# Minibinder design against an Actinomycetes tetratricopeptide repeat protein

The target was a tetratricopeptide repeat protein from Actinomycetes, or possibly one domain of it.

Target sequence: MPLLKKVLTDRVRLLGDEHPDTLTSRANLAAAYWQAGRTNDAIPLLKKVLTDRVRLLGDEHPNTLTSRANLAAAYWQAGRTNDAITLLKKVLTDRVRLLGDEHPDTVAAARVLGVWRAAA

Starting binder sequence: MSEKEELREIEEEFSALRDEYAELERTAPDDPEAQERMLEILEERKALVEELGERIEEAEDPEVTARLKDALIGKSATVQADRKELLRRIRRR

The predicted pose of the binder on its target:
Amino acid sequence: MPLLKKVLTDRVRLLGDEHPDTLTSRANLAAAYWQAGRTNDAIPLLKKVLTDRVRLLGDEHPNTLTSRANLAAAYWQAGRTNDAITLLKKVLTDRVRLLGDEHPDTVAAARVLGVWRAAA
Amino acid sequence: MSEKEELREIEEEFSALRDEYAELERTAPDDPEAQERMLEILEERKALVEELGERIEEAEDPEVTARLKDALIGKSATVQADRKELLRRIRRR
Repeated sequence: MPLLKKVLTDRVRLLGDEHPDTLTSRANLAAAYWQAGRTNDAIPLLKKVLTDRVRLLGDEHPNTLTSRANLAAAYWQAGRTNDAITLLKKVLTDRVRLLGDEHPDTVAAARVLGVWRAAA
Repeated sequence: MSEKEELREIEEEFSALRDEYAELERTAPDDPEAQERMLEILEERKALVEELGERIEEAEDPEVTARLKDALIGKSATVQADRKELLRRIRRR
């Protein structure tokens, strides 16, 4: 984790905040925080990655949808259930339209959303 | 075995376990022996997500790991959702 944070800091300085390699480093650090159970540390990074991917790739790009789903999962783990459900519903709607009902990514989003709504 | 082949094998094992989980859930969701196997599968899937995360952190080839890095949280979320649903079903008994 300290190495990933150092890599991100260096890439922001050398390449800029919005460079593709900087976005990758930020996503990697967020995943590491998530794996460590440090959800509140992951959320700011995931929000930034989502914001940047929306701007750079567009709202419907597969990587943007993945970023939105990842942020939703982090919100859910942090107890922000309404925020999580809102984001995952948009992901599901977009994946149904773009990939179809039977695509594995669509099925996964629908299953997670169903479980979240039942628990909320 | 190459870094790329190892990551692919982990992802394939995760998918196979997910498929077995789905089959048990569809065919025997309330059977205690099936539920015990499903709990075992969830622990195995969790361990694979953790192993994948460790290997991705150590990987040098960004093209090999880029999609897997983004998918890691989603894989973890599916395990957590399946566990919550299974435990809810077990406790209802």

All structures, and all judgments of whether a mutation strengthened, weakened or preserved binding, were computed rather than measured.

## Charged contacts with target Arg111 and Arg53

The first step, D82R, replaced an aspartate on the binder's third helix that formed a salt bridge with target Arg111. Following D82R, the complex was predicted to be far less stable. The variant could not be placed reliably on the target. Reversing the charge probably turned an attraction into a repulsion between two arginines.

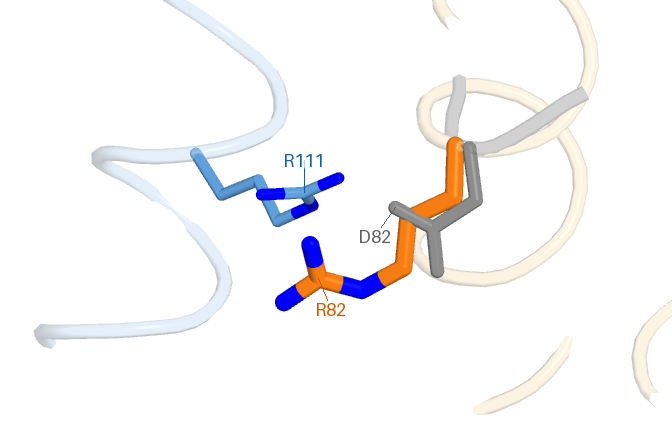
D82R beside target Arg111, overlaid on the earlier design's pose, with the old side chain gray, the new one orange and the target blue. Here and below, any dashes link polar atoms that lie close in one sampled model; the text counts only contacts that most of the models share.

Next came E25L/D70Q. Binder Glu25, on the first helix, also paired with target Arg111, while binder Asp70, on the third, made a salt bridge with target Arg53 and a backbone hydrogen bond with target Asn70. As a result of E25L/D70Q, predicted affinity fell sharply. No dependable binding mode emerged. Neither leucine nor glutamine can form a salt bridge, a likely cause, though this step could not separate the two losses.

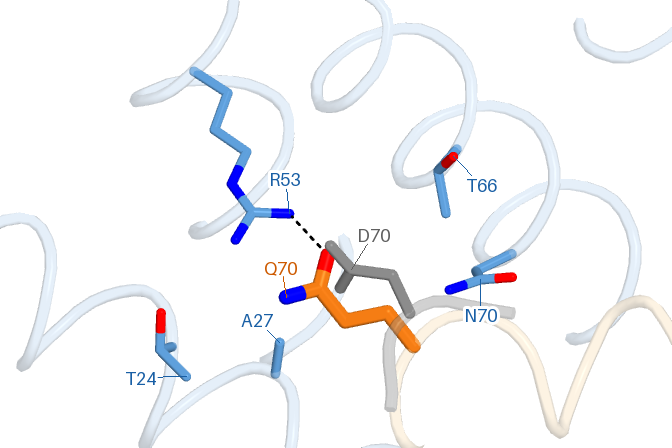
D70Q with target Thr24, Ala27, Arg53, Thr66 and Asn70.

V49M/D70K changed binder Val49, which grazed target Gln35 from the second helix, along with Asp70, the partner of target Arg53. The V49M/D70K variant lost much of its predicted affinity. Its position on the target was uncertain. A lysine facing Arg53 was a plausible reason, but the methionine may also have contributed.

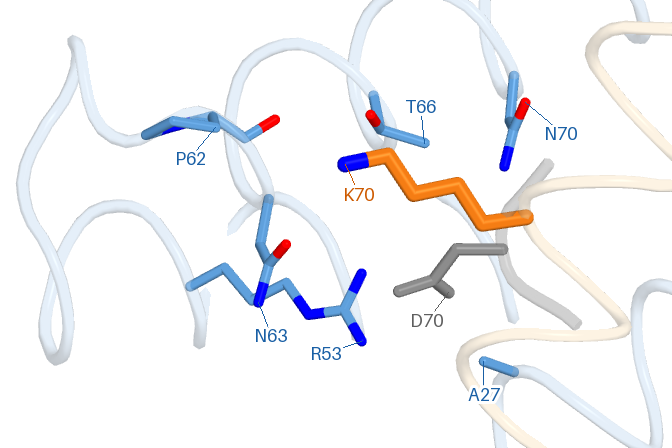
D70K, overlaid on the earlier design's pose, with target residues including Arg53, Thr66 and Asn70.

## The third helix and neighbouring second-helix sites

K84E reversed the charge of a third-helix lysine that rested against target Val115 and Ala119. In the K84E variant, predicted recognition of the target was improved over the starting design, and it became the current lead. Glu84 formed a hydrogen bond with target Trp76. That bond may have helped, as may the removal of a positive charge from a region near target Arg111.

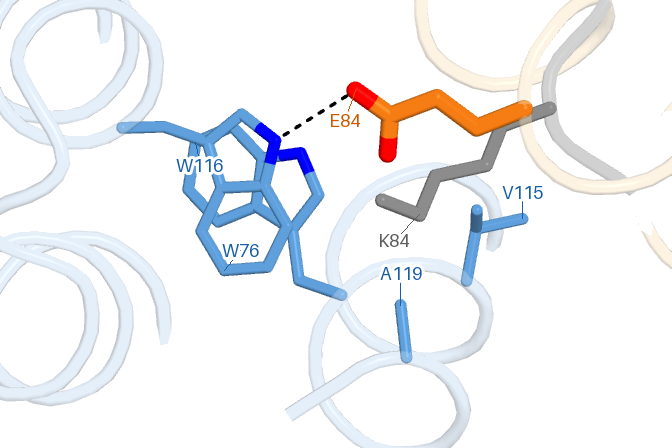
K84E with target Trp76, Val115, Trp116 and Ala119.

The next step was I56L/A81V. Binder Ile56, on the second helix, lay against target Leu4 and Asn28, and binder Ala81, on the third, against target Val112 and Val115. This pair tended to leave modelled binding about where it was, and it was not kept. Leu56 had no persistent contact, while Val81 met the same two valines. The nonpolar patch apparently had room for a slightly larger side chain, although opposing effects of the two mutations could have cancelled.

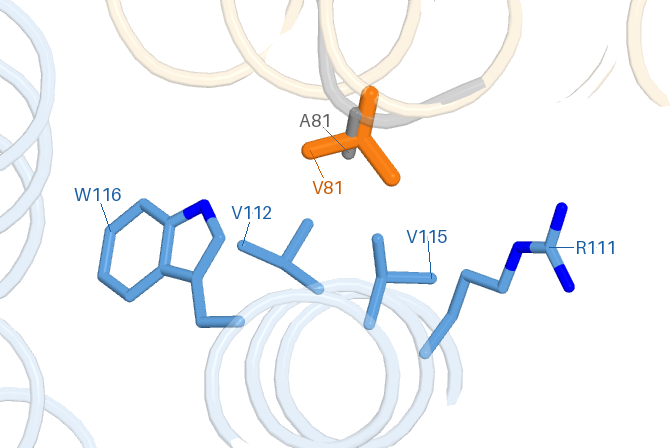
A81V with target Arg111, Val112, Val115 and Trp116.

D70F/E85P altered two third-helix residues. In the current lead, binder Asp70 sat against target Thr66, and binder Glu85 only brushed target Arg111 and Val115. Following D70F/E85P, the computed complex was much less stable. It had no well-defined arrangement. Either mutation could have been responsible: phenylalanine put an uncharged ring into a polar site near target Arg53, and proline tends to disrupt helices.

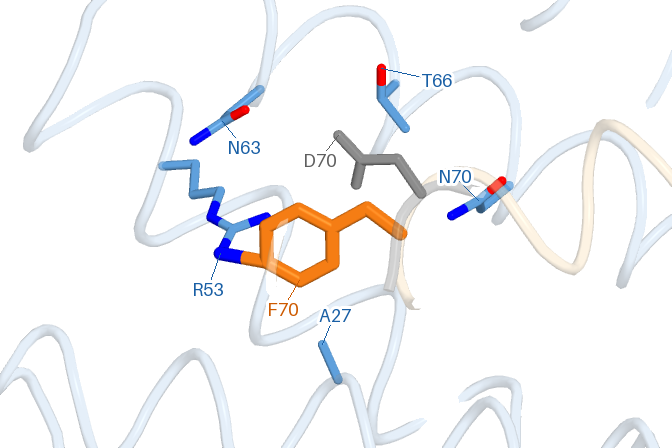
D70F with target Ala27, Arg53, Asn63, Thr66 and Asn70.

I73L changed the shape of a third-helix side chain nestled among target Ala31, Trp34, Leu46 and Asn70. As a result of I73L, predicted affinity decreased. Leu73 kept the other contacts but missed Ala31, and binder Glu57 lost its hydrogen bond to the backbone of target Met1. Leucine is as large as isoleucine but branches farther from the backbone, so this pocket seemed sensitive to shape.

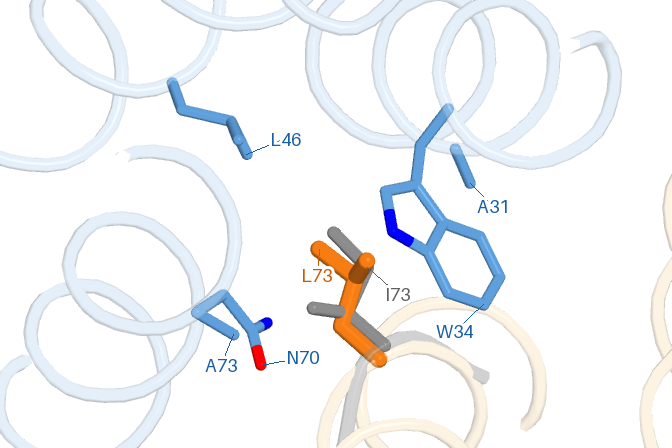
I73L with target Ala31, Trp34, Leu46, Asn70 and Ala73.

E85S shortened and neutralized the binder glutamate at the fringe of target Arg111 and Val115. The E85S variant roughly kept its predicted affinity and was not carried forward. Ser85 touched the same residues just as lightly, suggesting that this position needed no charge. The bond from binder Glu57 to target Met1 disappeared here too, so it was probably dispensable.

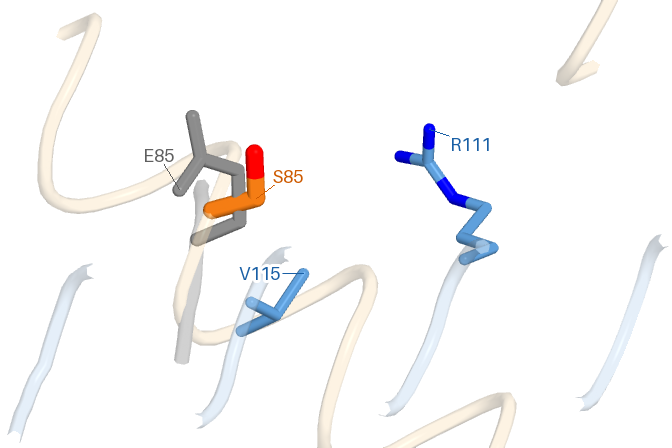
E85S with target Arg111 and Val115.

E50M/D82Q replaced binder Glu50, which skimmed target Gln35 from the second helix, and binder Asp82, the partner of target Arg111. In the E50M/D82Q variant, computed recognition was far poorer than in the current lead. No reliable docking was found. Glutamine can hydrogen-bond but cannot balance an arginine's charge, which fit the D82R result, though E50M was never tested alone.

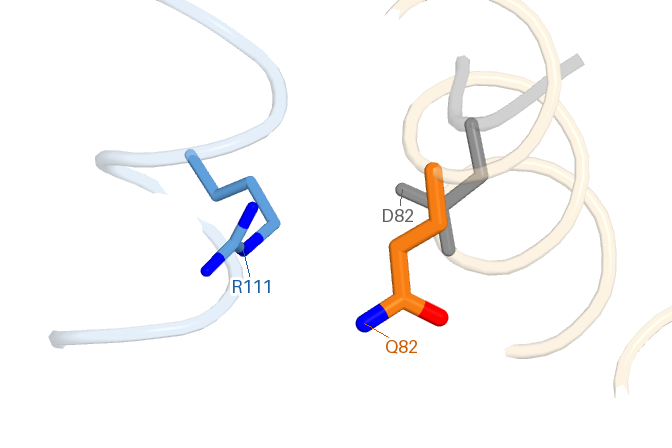
D82Q with target Arg111.

## The first helix and the surface around target Asn28

A22V/K69A followed. Binder Ala22, on the first helix, had no lasting target contact. Binder Lys69, on the third, had lain against target Asn28 at the start and now sat close to the like-charged target Arg53. Together these mutations improved modelled binding greatly, and the variant, which retained K84E, became the current lead. Ala69 settled against Asn28, Val22 lightly touched target Arg111, and the bond from binder Glu57 to target Met1 was lost. Relief of repulsion near Arg53 was an appealing explanation, but neither mutation was isolated.

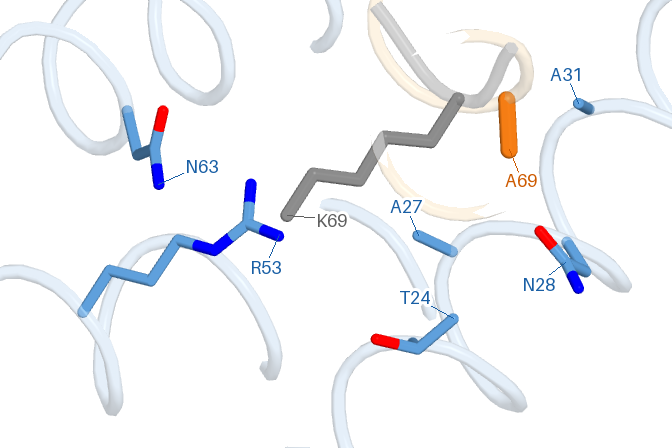
K69A with target residues including Asn28, Ala31 and Arg53.

L7F introduced an aromatic ring at a first-helix position with no regular target contact. Following L7F, the complex was predicted to be about equally stable, and the current lead stayed. Phe7 also remained clear of the target, which probably explained the indifference. Elsewhere, binder Thr65 and Ala69 gained backbone hydrogen bonds with target Asn28, and binder Asp70 exchanged its backbone bond with target Asn70 for another hydrogen bond to that residue.

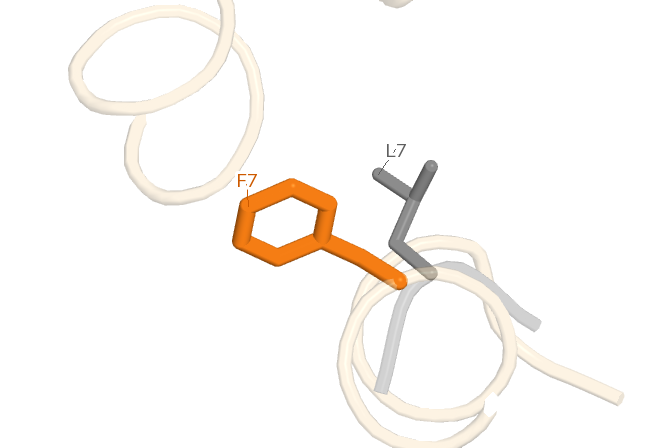
L7F, with no target residue near enough to be drawn.

I56V/A81G trimmed binder Ile56, which rested on target Asn28, and binder Ala81, which rested on target Val112 and Val115. As a result of I56V/A81G, expected affinity dropped steeply. Val56 only grazed target Leu4 and Asn28, Gly81 only grazed Val115, and binder Ser76 lost a hydrogen bond to target Trp34. Glycine removes nonpolar surface and destabilizes helices. Since position 56 had earlier lost its contacts without evident cost, A81G was the likelier cause, though this remained unproven.

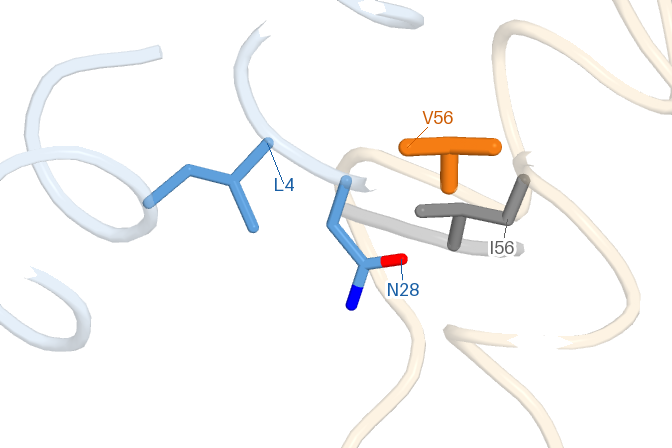
I56V with target Leu4 and Asn28.

## Around target Trp34 and Gln35

I73L was then applied to the current lead, where binder Ile73 still touched target Ala31, Trp34, Leu46 and Asn70. This I73L variant was predicted to lose a great deal of affinity. Leu73 reached all the same residues, so the missing Ala31 contact could not explain both leucine results. The hydrogen bond from binder Ser76 to Trp34 vanished, hinting that the different branching shifted the helix against the tryptophan.

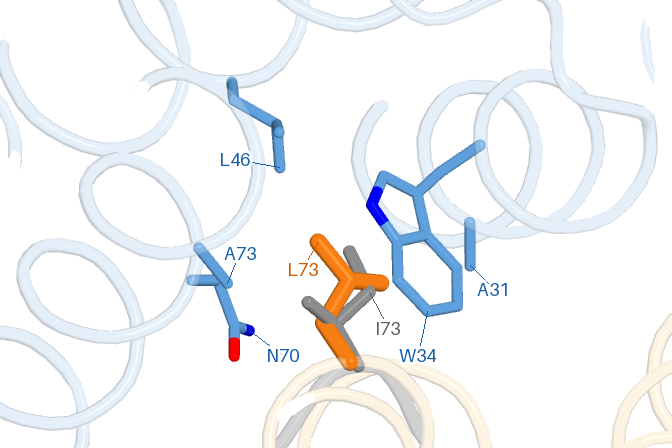
I73L with target Ala31, Trp34, Leu46, Asn70 and Ala73.

V49F enlarged the second-helix valine that made glancing contact with target Gln35. In the V49F variant, modelled recognition was much poorer than in the current lead. Phe49 touched Gln35 just as faintly, so the contacts did not explain the loss. The ring may have crowded the binder's own helices. This also left open a role for V49M in the earlier V49M/D70K result.

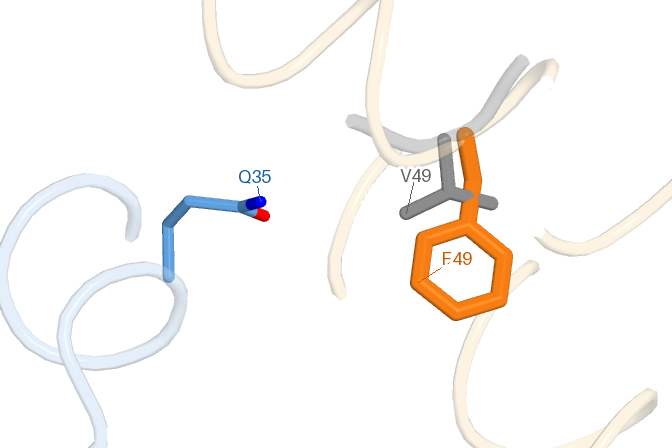
V49F with target Gln35.

I73Q put a polar amide in place of the binder isoleucine lodged among target Ala31, Trp34, Leu46 and Asn70. The mutation tended to worsen predicted binding. Gln73 kept only Trp34 and Asn70. Binder Asp70, Leu72 and Ser76 lost contacts with target Thr66, Ala31 and Trp34, respectively. Binder Pro62 gained a backbone hydrogen bond with target Asn28, and binder Glu63 paired with target Arg11 while approaching the like-charged target Asp21. A polar group probably suited the pocket poorly, and the binder appeared to shift.

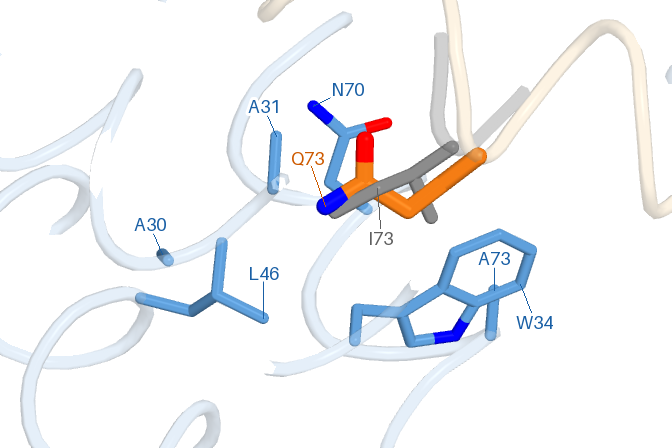
I73Q with target Ala30, Ala31, Trp34, Leu46, Asn70 and Ala73.

## Acidic and nonpolar positions along the third helix

D82E lengthened the binder acid that paired with target Arg111. Following D82E, the computed complex was about as stable as before, and Asp82 was retained. Glu82 made the same salt bridge. Alongside the arginine and glutamine variants, this suggested that charge mattered more than length, perhaps because the flexible arginine could adjust.

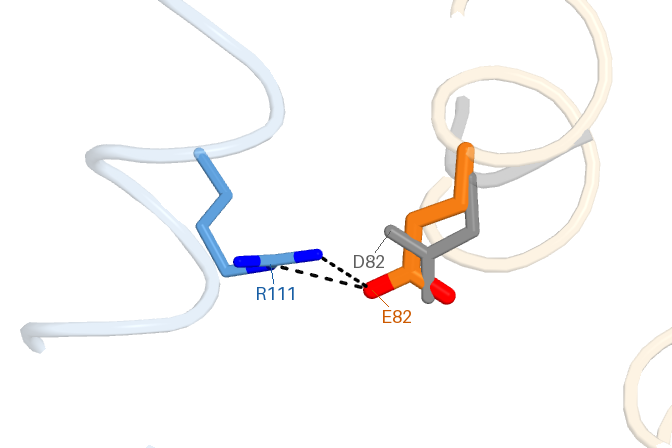
D82E with target Arg111.

D70Q was next tried alone. Binder Asp70 had a salt bridge with target Arg53, contact with target Thr66 and a backbone hydrogen bond with target Asn70. As a result of D70Q, predicted affinity fell heavily. The variant had no trustworthy placement on the target. This mutation was therefore damaging without E25L, and the loss of negative charge beside Arg53 was a likely reason shared by the glutamine, lysine and phenylalanine variants.

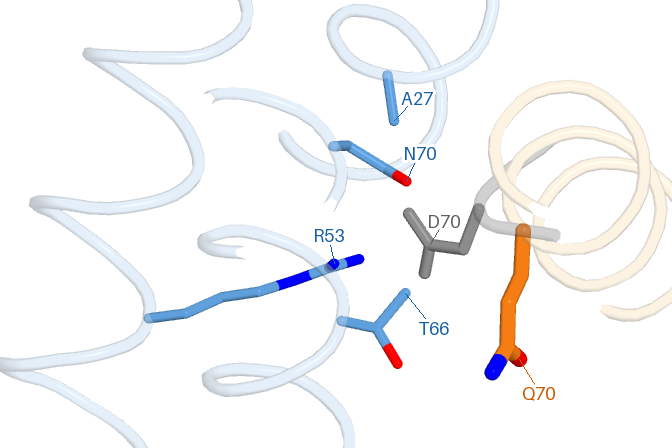
D70Q, overlaid on the earlier design's pose, with target Ala27, Arg53, Thr66 and Asn70.

L68A shrank a third-helix leucine that had no consistent contact with the target. The L68A variant gained predicted affinity and became the current lead. Ala68 made no steady contact either. However, binder Leu72 now reached target Gln35, binder Gly74 formed a backbone hydrogen bond with target Asn70, and binder Glu57 regained its bond to target Met1, while binder Asp70 left target Thr66. The effect was presumably indirect, with the smaller side chain letting the helix settle differently.

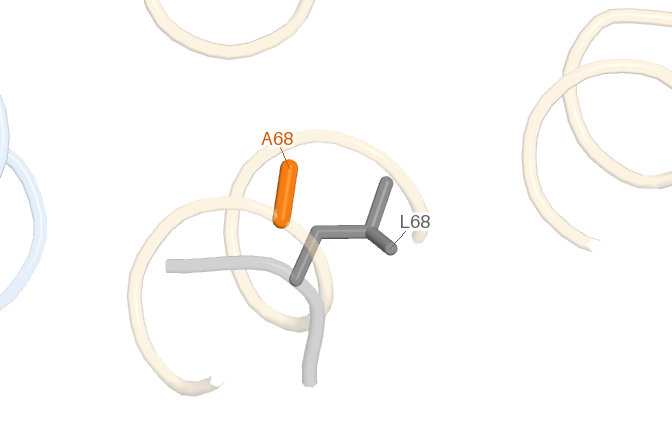
L68A, with no target residue near enough to be drawn.

I73T placed a smaller, more polar residue where binder Ile73 touched target Trp34, Leu46 and Asn70. In the I73T variant, predicted recognition was far poorer than in the current lead. Thr73 no longer reached Leu46, and the new contacts of binder Leu72 and Gly74 disappeared. Binder Ile56 and Pro62 engaged target Asn28 and binder Glu63 paired with target Arg11, evidently without compensating. Threonine branches like isoleucine, so the pocket seemed to need nonpolar bulk as well as that shape.

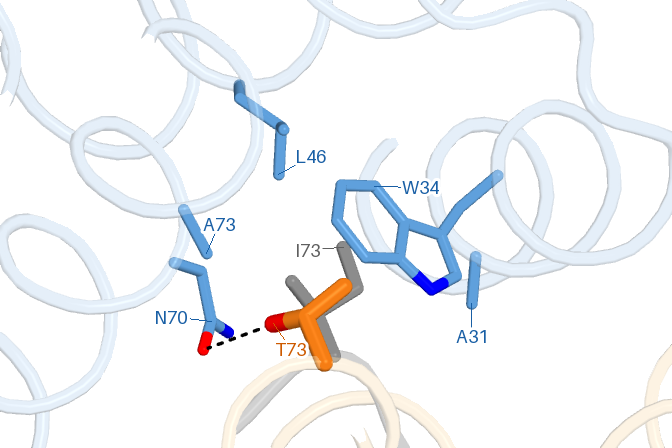
I73T with target Ala31, Trp34, Leu46, Asn70 and Ala73.

## The interface as a whole

The best design carried A22V/L68A/K69A/K84E. It was predicted to bind far better than the starting design, with a confidently modelled interface.

Final binder sequence: MSEKEELREIEEEFSALRDEYVELERTAPDDPEAQERMLEILEERKALVEELGERIEEAEDPEVTARAADALIGKSATVQADREELLRRIRRR

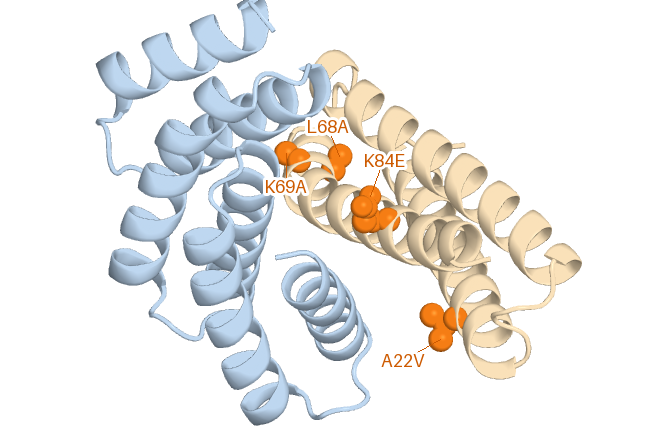
The final complex, with the target pale blue, the binder pale orange and the side chains that differ from the start as orange spheres.

The predictions favored a binder whose third helix carried most of the interface, with two acids flanking a nonpolar centre. Binder position 70 needed its aspartate, facing target Arg53, and position 82 accepted either aspartate or glutamate, facing target Arg111. Binder Glu25 also paired with Arg111, though its own contribution was never isolated.

At binder position 73, the pocket formed by target Trp34, Leu46 and Asn70 preferred isoleucine to leucine, glutamine or threonine. Binder Leu72 and Ser76 completed the contacts around Trp34. Position 81 appeared to suit a small nonpolar residue, alanine or valine, against target Val112 and Val115, with binder Thr78 also touching Val112.

Around this core, the models favored alanine at binder position 68, alanine at 69 together with valine at 22, and glutamate over lysine at 84, although the bond from Glu84 to target Trp76 was not among the final design's main contacts. They argued against neutralizing or reversing the acids at 70 and 82, placing positive charge near the two target arginines, and putting phenylalanine at 49. Glycine at 81 and proline at 85 were also suspect, though each was tested only alongside another mutation.